The target was the aniline dioxygenase beta-subunit from bacteria.

Target sequence: MNNNKDLSIKIVDPSAVNLAYYQEIKQYSDYFWNLSNLGEPALDHKINMFLTKEARLLDQQCFDEWLTLFLEDGCYWIPGSMPAASPASEATYEFHDIRRLKDRIVRLQTGFAYSQIPVSKTNRILGAPEVWAVPGSSEGFLVRTSFIVFESRDGKSQVLSGWYGYVIIKDNDELKIKMKQINLNDCLSPQGNNSFFL

Starting nanobody, numbered sequentially along the chain: QVQLVESGGGLVQAGGSLRLSCAASRSISIFNIMGWYRQAPGKQRELVADILRNGNPYYADSVKGRFTIARDNAKNTAYLQMNSLKPEDTAVYYCNAFRSGGGIGSLWGQGTQVTVSS

Predicted complex (target, then binder):
């Protein structure tokens, strides 16, 4: 029965200007703004454990290992509008493919080592994740969960909150992130996350 | 355990060329991204160029048109051809490789010195 078919989701070249990639990501985002079309969500223990691992890696500043949770064509996206506009929109606060996330991690690690960037200590709390199948996909899952992130840096603290929208793909019996969308309740995080990730 | 070894650095006059090599102890086909960073004394390490598994390159603005990155999976080696070198290119150059699968993450070479004299 199982013939170990390749994943149905194609690897997209993230370095090219590629409208199809942005349209694909926008389509995933649109599902989260039309949840009534998806039916009842499920609870999924394996996905909950996966998100718990992601949170721990970020709070322990294990950024290299955290990045390995993403597909090669995965992305990290902080929209500046609700509903989210296209990732290419001027309203987007942050949009990073794996290449750009990796470079940011290197810059952070170098900055920490030379005391040029103060260390941020974070602790994040997640709600119970709601899970739907991506329409038309046997390997893709839409996952929504609330978050609160406490961040301390140089004796000052802030609280960031909102909800994550993920697209998670089963890849060779492992879970990988295709999209992590961070939907902040208050889009007023100007440069406060250059020492950590949401 | 994969190891990365850089070679090809050295002293060169402005306008000259060097070719850096990064040889891997195992197949480089497993790496999503291979690339080169550089660090001059007193400065942060900065991305120079990288290349995806599919061959798609990226170059920092300061080196566009002068440097060319390539990867040769058959020889398990990534290359950085550096032309029209300037004194500002003087730095230790580090090979870097990244693999998302299997939890390996990022690997670094030991670095090779490039010195460009005026």
């Amino acid at each position: 029965m199982n013939n170990n078919k390749d994943l149905s989701i194609k690897i997209v070249d993230p370095s090219a200007v590629n409208l199809a990639y942005y349209q694909e990501i926008k389509q995933y985002s649109d599902y989260f703004w039309n949840l009534s079309n998806l039916g009842e969500p499920a609870l999924d223990h394996k996905i909950n454990m996966f998100l718990t691992k992601e949170a721990r890696l970020l709070d322990q500043q294990c950024f290299d290992e955290w990045l390995t949770l993403f597909l090669e064509d995965g992305c990290y996206w902080i929209p500046g509008s609700m509903p989210a506009a296209s990732p290419a929109s001027e309203a987007t606060y942050e949009f990073h493919d794996i290449r750009r996330l990796k470079d940011r991690i290197v810059r952070l690690q170098t900055g920490f080592a030379y005391s040029q960037i103060p260390v941020s200590k974070t602790n994040r709390i997640l709600g119970a994740p709601e899970v739907w199948a991506v329409p038309g996909s046997s390997e893709g899952f839409l996952v929504r969960t609330s978050f609160i992130v406490f961040e301390s840096r140089d004796g000052k603290s802030q609280v960031l909150s909102g909800w994550y929208g993920y697209v998670i793909i089963k890849d060779n019996d492992e879970l990988k992130i295709k999209m992590k969308q961070i939907n902040l309740n208050d889009c007023l995080s100007p440069q406060g996350n250059n020492s950590f990730f949401l | 355990q994969v190891q990365l070894v850089e070679s090809g650095g050295g002293l060169v006059q402005a306008g000259g060329s060097l070719r850096l090599s990064c040889a891997a102890s195992r197949s480089i086909s497993i790496f999503n991204i291979m690339g080169w960073y550089r660090q001059a004394p007193g400065k942060q390490r900065e991305l120079v160029a990288d290349i995806l598994r599919n061959g798609n390159p990226y170059y920092a603005d300061s080196v566009k048109g002068r440097f060319t990155i390539a990867r040769d999976n058959a020889k398990n080696t990534a290359y950085l051809q550096m032309n029209s070198l300037k004194p500002e290119d003087t730095a230790v150059y580090y090979c870097n490789a990244f693999r998302s699968g299997g939890g390996i993450g990022s690997l670094w070479g030991q670095g090779t010195q490039v010195t460009v004299s005026s």

All structures and effects described here were computed with a structural model and remain plausible but untested predictions.

## Candidate 1

Four binder substitutions were combined: P to E at position 57 and Y to E at 58 in CDR2, and F to H at 98 and R to Y at 99 in CDR3. Binder Y58 had packed on target R99, which P57 grazed. Binder F98 had lain against target L67, T68 and K102, with binder R99 brushing T68. The candidate was far less likely to bind, by the model, and was dropped. No reliable pose emerged; losing two aromatic contacts may have contributed.

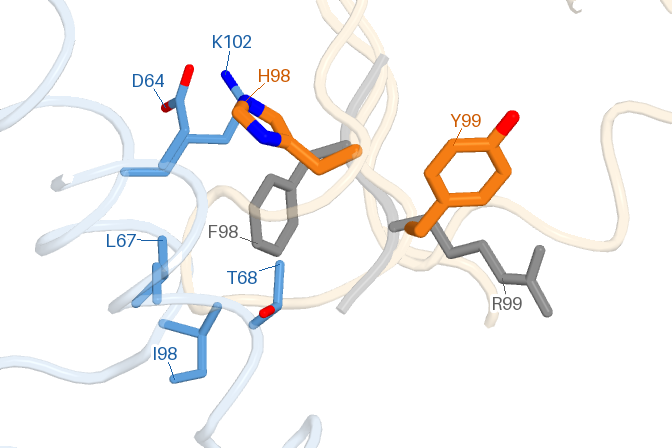
F to H at 98 and R to Y at 99, overlaid on the parent pose near target L67, T68 and K102, with old side chains gray, new ones orange and target residues blue. These views use one predicted model apiece and draw its polar contacts as dashes; the text counts only contacts that most of the models share.

## Candidate 2

The binder received D to N at position 50, N to T at 54, N to R at 56 and F to M at 98. D50 had formed a salt bridge with target R99, while N56 met target S15 and hydrogen-bonded to R99 through its backbone. N54 had no steady partner. The set was predicted to be very harmful and was discarded. The model could not place the binder confidently, perhaps because an acid was removed and a positive charge added beside target R99.

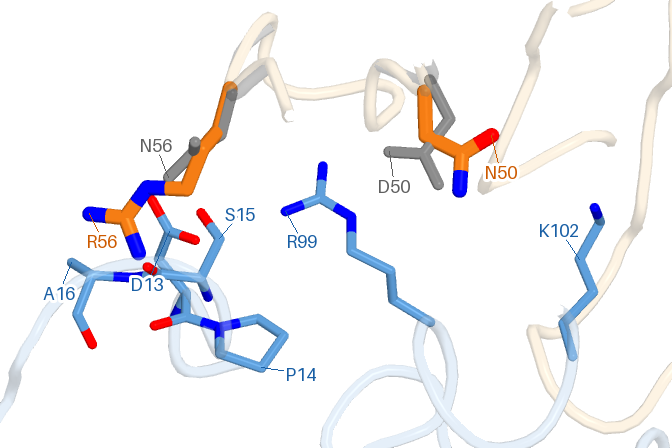
N to R at 56 and D to N at 50, overlaid on the parent pose near target S15 and R99.

## Candidate 3

The only substitution was S to N at position 106, where the binder's serine had lightly touched target D64 and K102. It was expected to hurt considerably and was not kept. N106 gained a hydrogen bond to D64, but the binder shifted, separating its I33 from target I98 and its Q39 from target Y114. One new polar contact apparently could not offset these losses.

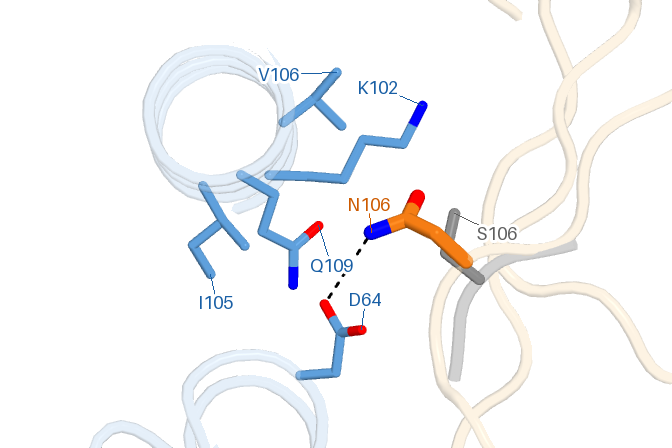
S to N at 106 near target D64 and K102, with the parent overlaid on the new pose.

## Candidate 4

Binder CDR3 was given G to W at position 103, where glycine had skimmed target T68. The candidate came out behind in the prediction, leaving the parent sequence in place. The tryptophan found no steady partner, and the pose moved so that target Y114 bonded to the backbone of binder G42 instead of Q39. The bulky ring may have cost loop flexibility without adding packing.

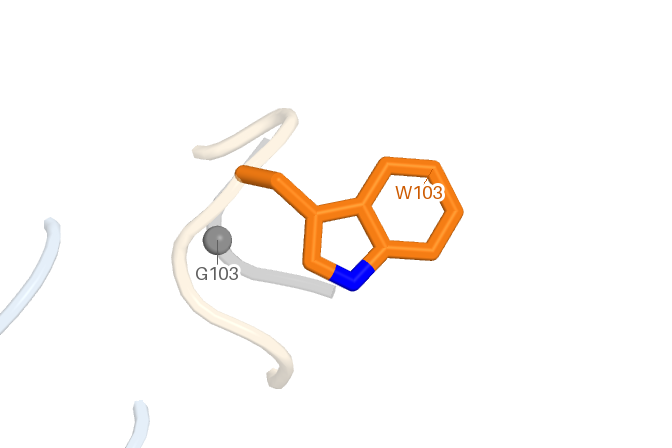
G to W at 103, with the parent overlaid on the new pose and no target residue close enough to draw.

## Candidate 5

Two acids entered binder CDR3: N to E at position 96 and F to D at 98. Both original residues had contacted target K102, N96 by a hydrogen bond and F98 by packing. The pair was predicted to impair binding severely and was rejected. No dependable pose remained. Although acids can pair with lysine, aspartate was probably a poor replacement for a ring lying against target L67.

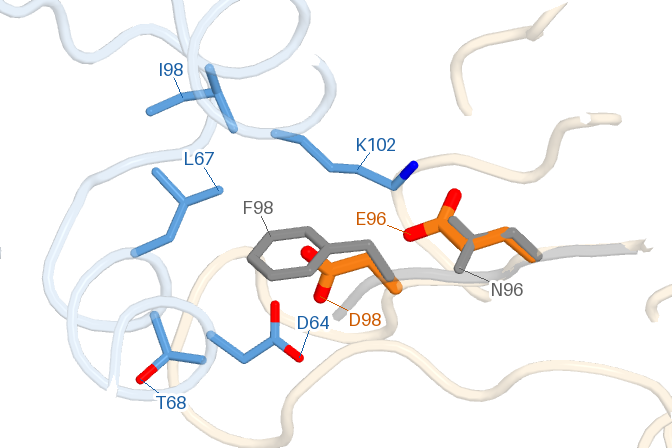
F to D at 98 and N to E at 96, overlaid on the parent pose near target L67 and K102.

## Candidate 6

Binder CDR1 received N to S at position 32, which had rested against target loop residue E72. This was predicted to be helpful, and the candidate became the parent sequence. The smaller serine packed on the same glutamate, so its contacts did not explain the gain.

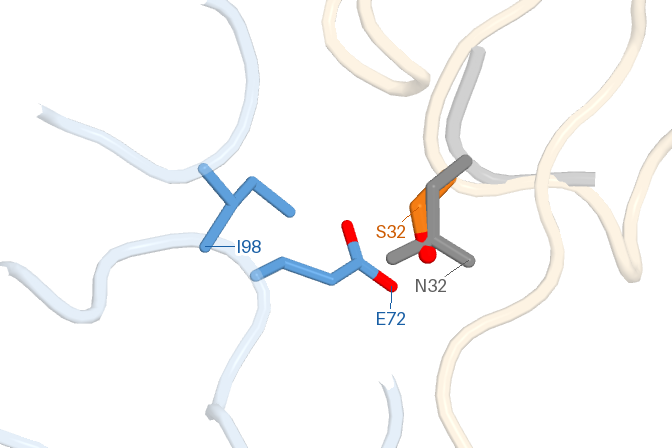
N to S at 32 beside target E72 and I98.

## Candidate 7

The substitutions were R to F at position 53, N to S at 56, N to R at 96 and S to D at 106. In the parent sequence, binder R53 had a salt bridge to target E72, N56 bonded to target S15 and R99, N96 to target K102, and S106 to target D64. The combination fell far behind in the prediction and was dropped. It gave no trustworthy pose, possibly because it removed a salt bridge and set like charges beside K102 and D64.

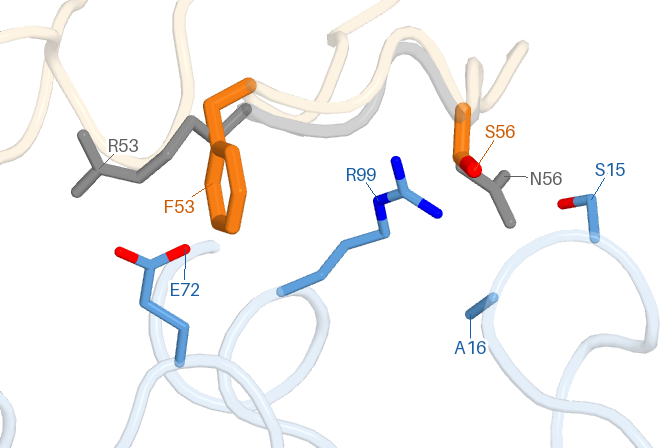
N to S at 56 and R to F at 53, overlaid on the parent pose near target S15, E72 and R99.

## Candidate 8

This candidate carried P to A at position 57, N to W at 96, S to L at 100 and S to R at 106. Binder P57 had grazed target R99, while N96, S100 and S106 had hydrogen-bonded to target K102, the F70 backbone and D64, respectively. By the model, binding became much less likely, and the parent sequence stood. No pose was well defined; three larger side chains may have crowded the CDR3 interface.

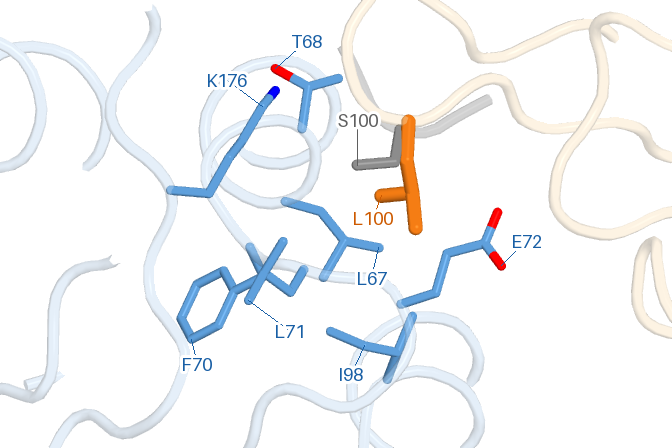
S to L at 100 near target T68, F70 and E72.

## Candidate 9

Binder CDR3 received F to L at position 98 and S to V at 100. F98 had covered target L67, T68 and K102, and S100 had touched target E72 while bonding to the F70 backbone. These substitutions were expected to hurt and were not retained. L98 no longer reached T68, and V100, lacking a hydroxyl, kept only the E72 contact. Either loss could have mattered.

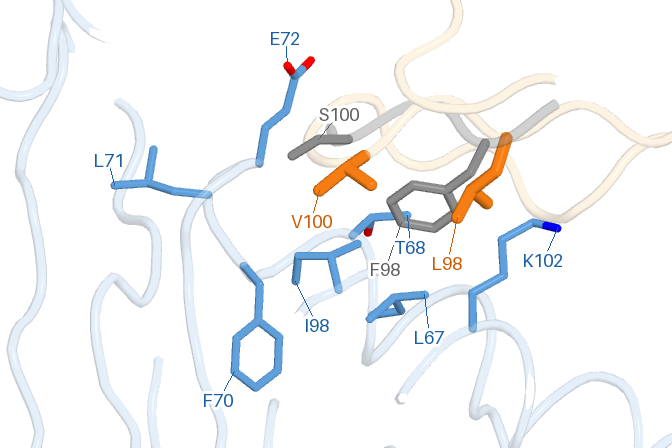
F to L at 98 and S to V at 100 near target L67, T68, F70 and E72.

## Candidate 10

F to I at position 98 was paired with I to E at 104. The binder's phenylalanine had packed on two target helices, and I104 had just reached target D64. A large impairment of binding was predicted, so neither was kept. The binder had no convincing placement, perhaps reflecting the missing ring or repulsion between the new glutamate and D64.

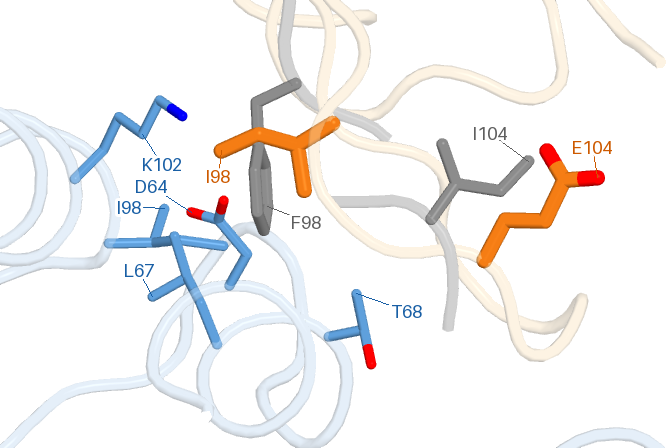
F to I at 98 and I to E at 104 near target D64, L67 and K102.

## Candidate 11

The binder received S to N at position 32, R to I at 53, P to L at 57 and S to Y at 106. S32 and R53 had contacted target E72, P57 had brushed target R99, and S106 had bonded to target D64. The prediction put this candidate far behind, and it was discarded. Its pose was unresolved. Reversing the helpful substitution at 32 and removing the R53 salt bridge were both plausible causes.

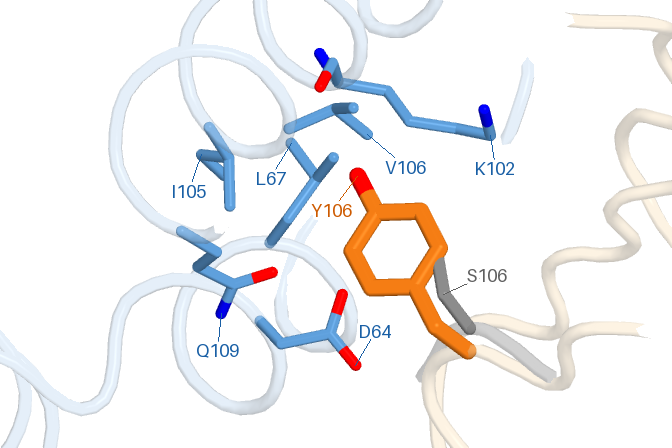
S to Y at 106, overlaid on the parent pose near target D64 and K102.

## Candidate 12

Four substitutions spanned the binder's CDRs: S to F at position 32, N to S at 56, F to Y at 98 and G to P at 105. S32 had touched target E72, N56 target S15 and R99, and F98 target L67, T68 and K102. G105 had only skimmed target D64 and T68. Together they were predicted to improve binding, and all entered the parent sequence.

Binder F32 now also reached target I98, Y98 kept the ring's packing while adding a hydrogen bond to the target L67 backbone, and P105 packed on D64 and T68. S56 kept only the backbone bond to target R99, and a pose shift broke the bonds from binder S100 and G101 to target F70 and T68. The added packing and bond probably outweighed these losses, though no substitution could be credited alone.

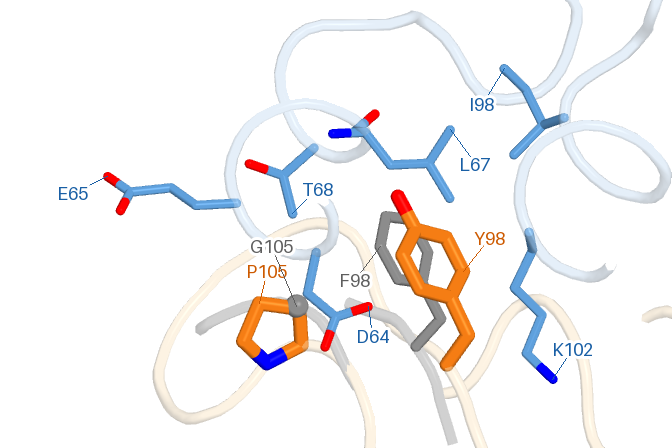
F to Y at 98 and G to P at 105 near target D64, L67, T68 and K102.

## Candidate 13

The substitutions were F to W at position 32, S to M at 56, Y to L at 58 and P to I at 105. Binder F32 had packed on target E72 and I98, S56 and Y58 had contacted target R99, and P105 had rested on target D64 and T68. The set was predicted to be harmful and was rejected.

In a shifted pose, M56 and L58 reached the target loop around P14, but W32 exchanged target I98 for L71 and I105 had no steady contact. Backbone bonds from binder G42 and K43 to target Y114 also disappeared. Gains at the loop seemed not to repay losses along the helices.

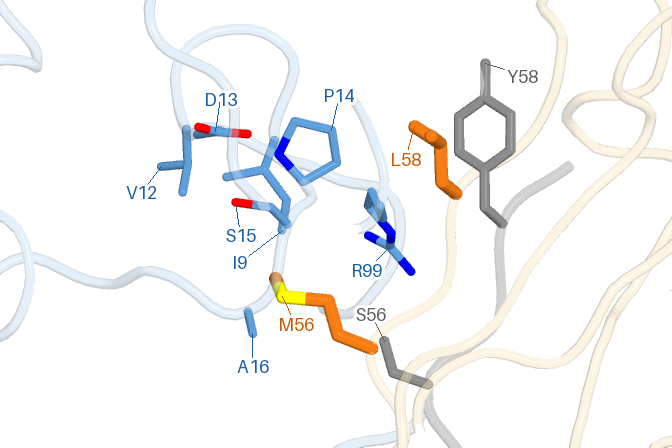
S to M at 56 and Y to L at 58 near target P14, S15, A16 and R99.

## Candidate 14

This candidate combined F to N at position 32, Y to R at 58, R to Q at 99 and S to V at 100. Binder F32 had lain against target E72 and I98, and Y58 against target R99; binder R99 and S100 had made only glancing contacts around target T68. It was expected to hurt badly and was dropped. No credible pose was found, perhaps because two rings were lost and an arginine faced target R99.

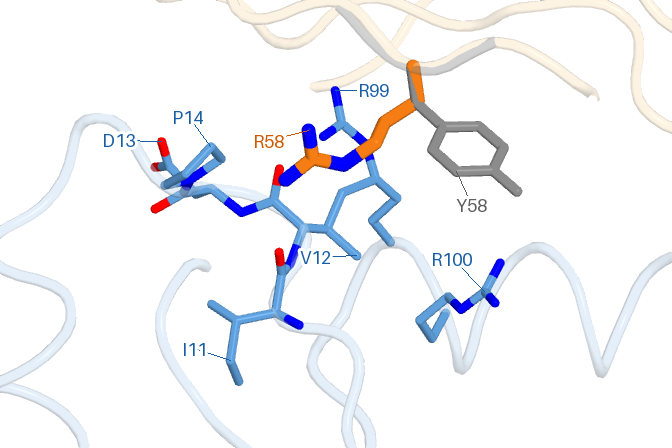
Y to R at 58, overlaid on the parent pose near target P14, R99 and R100.

## Candidate 15

L to Y at position 52 accompanied S to Q at 100. Binder L52 had packed on target R99, and S100 had brushed target T68, E72 and K176. The model rated the candidate less likely to bind, so the parent sequence was retained. Y52 additionally reached target V12, and Q100 packed on T68 and bonded to the target F70 backbone. However, the framework's G42 and K43 lost their bonds to target Y114, which may have outweighed these gains.

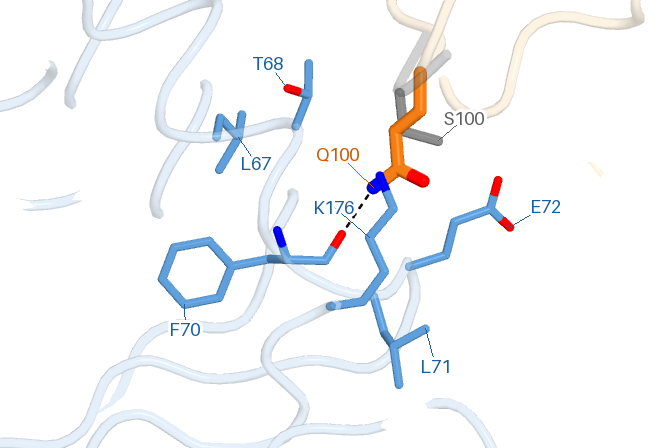
S to Q at 100 near target T68, F70 and E72.

## Candidate 16

The binder received N to H at position 54, previously without a steady partner, and S to L at 106, which had grazed target D64. The candidate came out ahead in the prediction and became the parent sequence. H54 barely reached target D13, whereas L106 packed on D64 and K102. Leucine could suit the aliphatic stems of these charged residues, although its effect was not isolated.

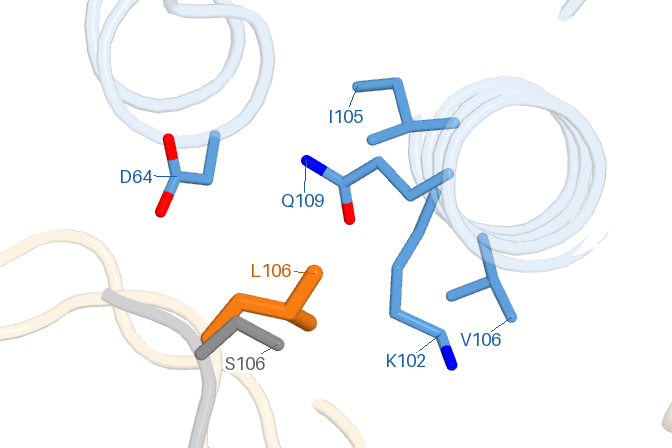
S to L at 106 near target D64, K102 and V106.

## Candidate 17

I to L at position 33 was combined with Y to I at 58. Binder I33 had packed on target R99 and K102, while Y58 by now only brushed R99. The pair was predicted to be strongly harmful and was not kept. L33 retained both partners and I58 packed on R99, but the pose shifted: binder Y98 moved from target K102 to I98, and S100 from target T68 to E72. These exchanges did not clearly explain so large a decline.

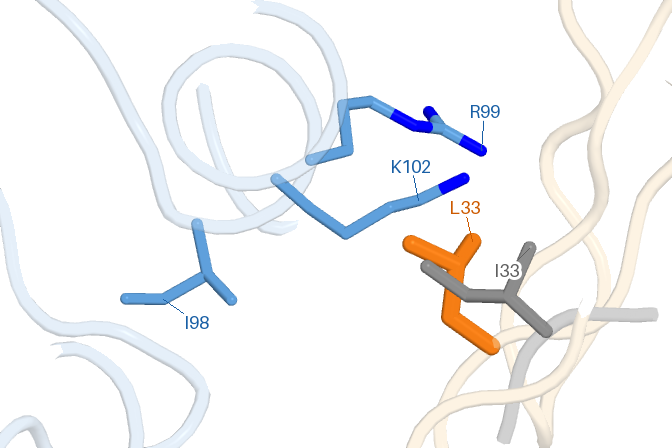
I to L at 33 near target I98, R99 and K102.

## What the predictions favored

Candidate 16 was the best overall, with a confidently modelled interface, and came out far ahead of the starting nanobody in the prediction. It differed from the start by F32, H54, S56, Y98, P105 and L106.

Final sequence: QVQLVESGGGLVQAGGSLRLSCAASRSISIFFIMGWYRQAPGKQRELVADILRHGSPYYADSVKGRFTIARDNAKNTAYLQMNSLKPEDTAVYYCNAYRSGGGIPLLWGQGTQVTVSS

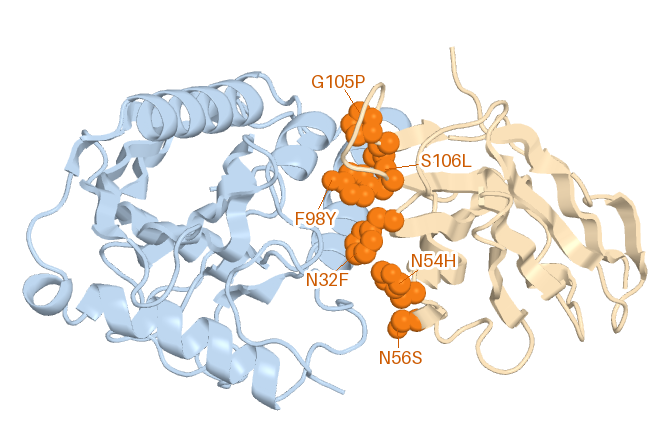
The final complex, with the target pale blue, the binder pale orange and side chains differing from the start as orange spheres.

The predictions favored a binder that paired with the target's charges and packed along its helices. Binder D50 and R53 formed salt bridges to target R99 and E72, Y37 and N96 hydrogen-bonded to target K102, and I33 and L52 lay against target R99. Framework residues extended the interface to target V106, T110 and Y114.

Around this core, the model favored an aromatic at binder position 98, with tyrosine able to bond to the target L67 backbone. The best design also had phenylalanine at 32, proline at 105 and leucine at 106 for packing, and small serines at 56 and 100, though these were not tested singly. The predictions argued against asparagine at 106 and tryptophan at 103 and, from combined substitutions only, against removing the salt bridges, replacing N96 or the rings at 58 and 98, or placing like charges beside target D64, R99 or K102.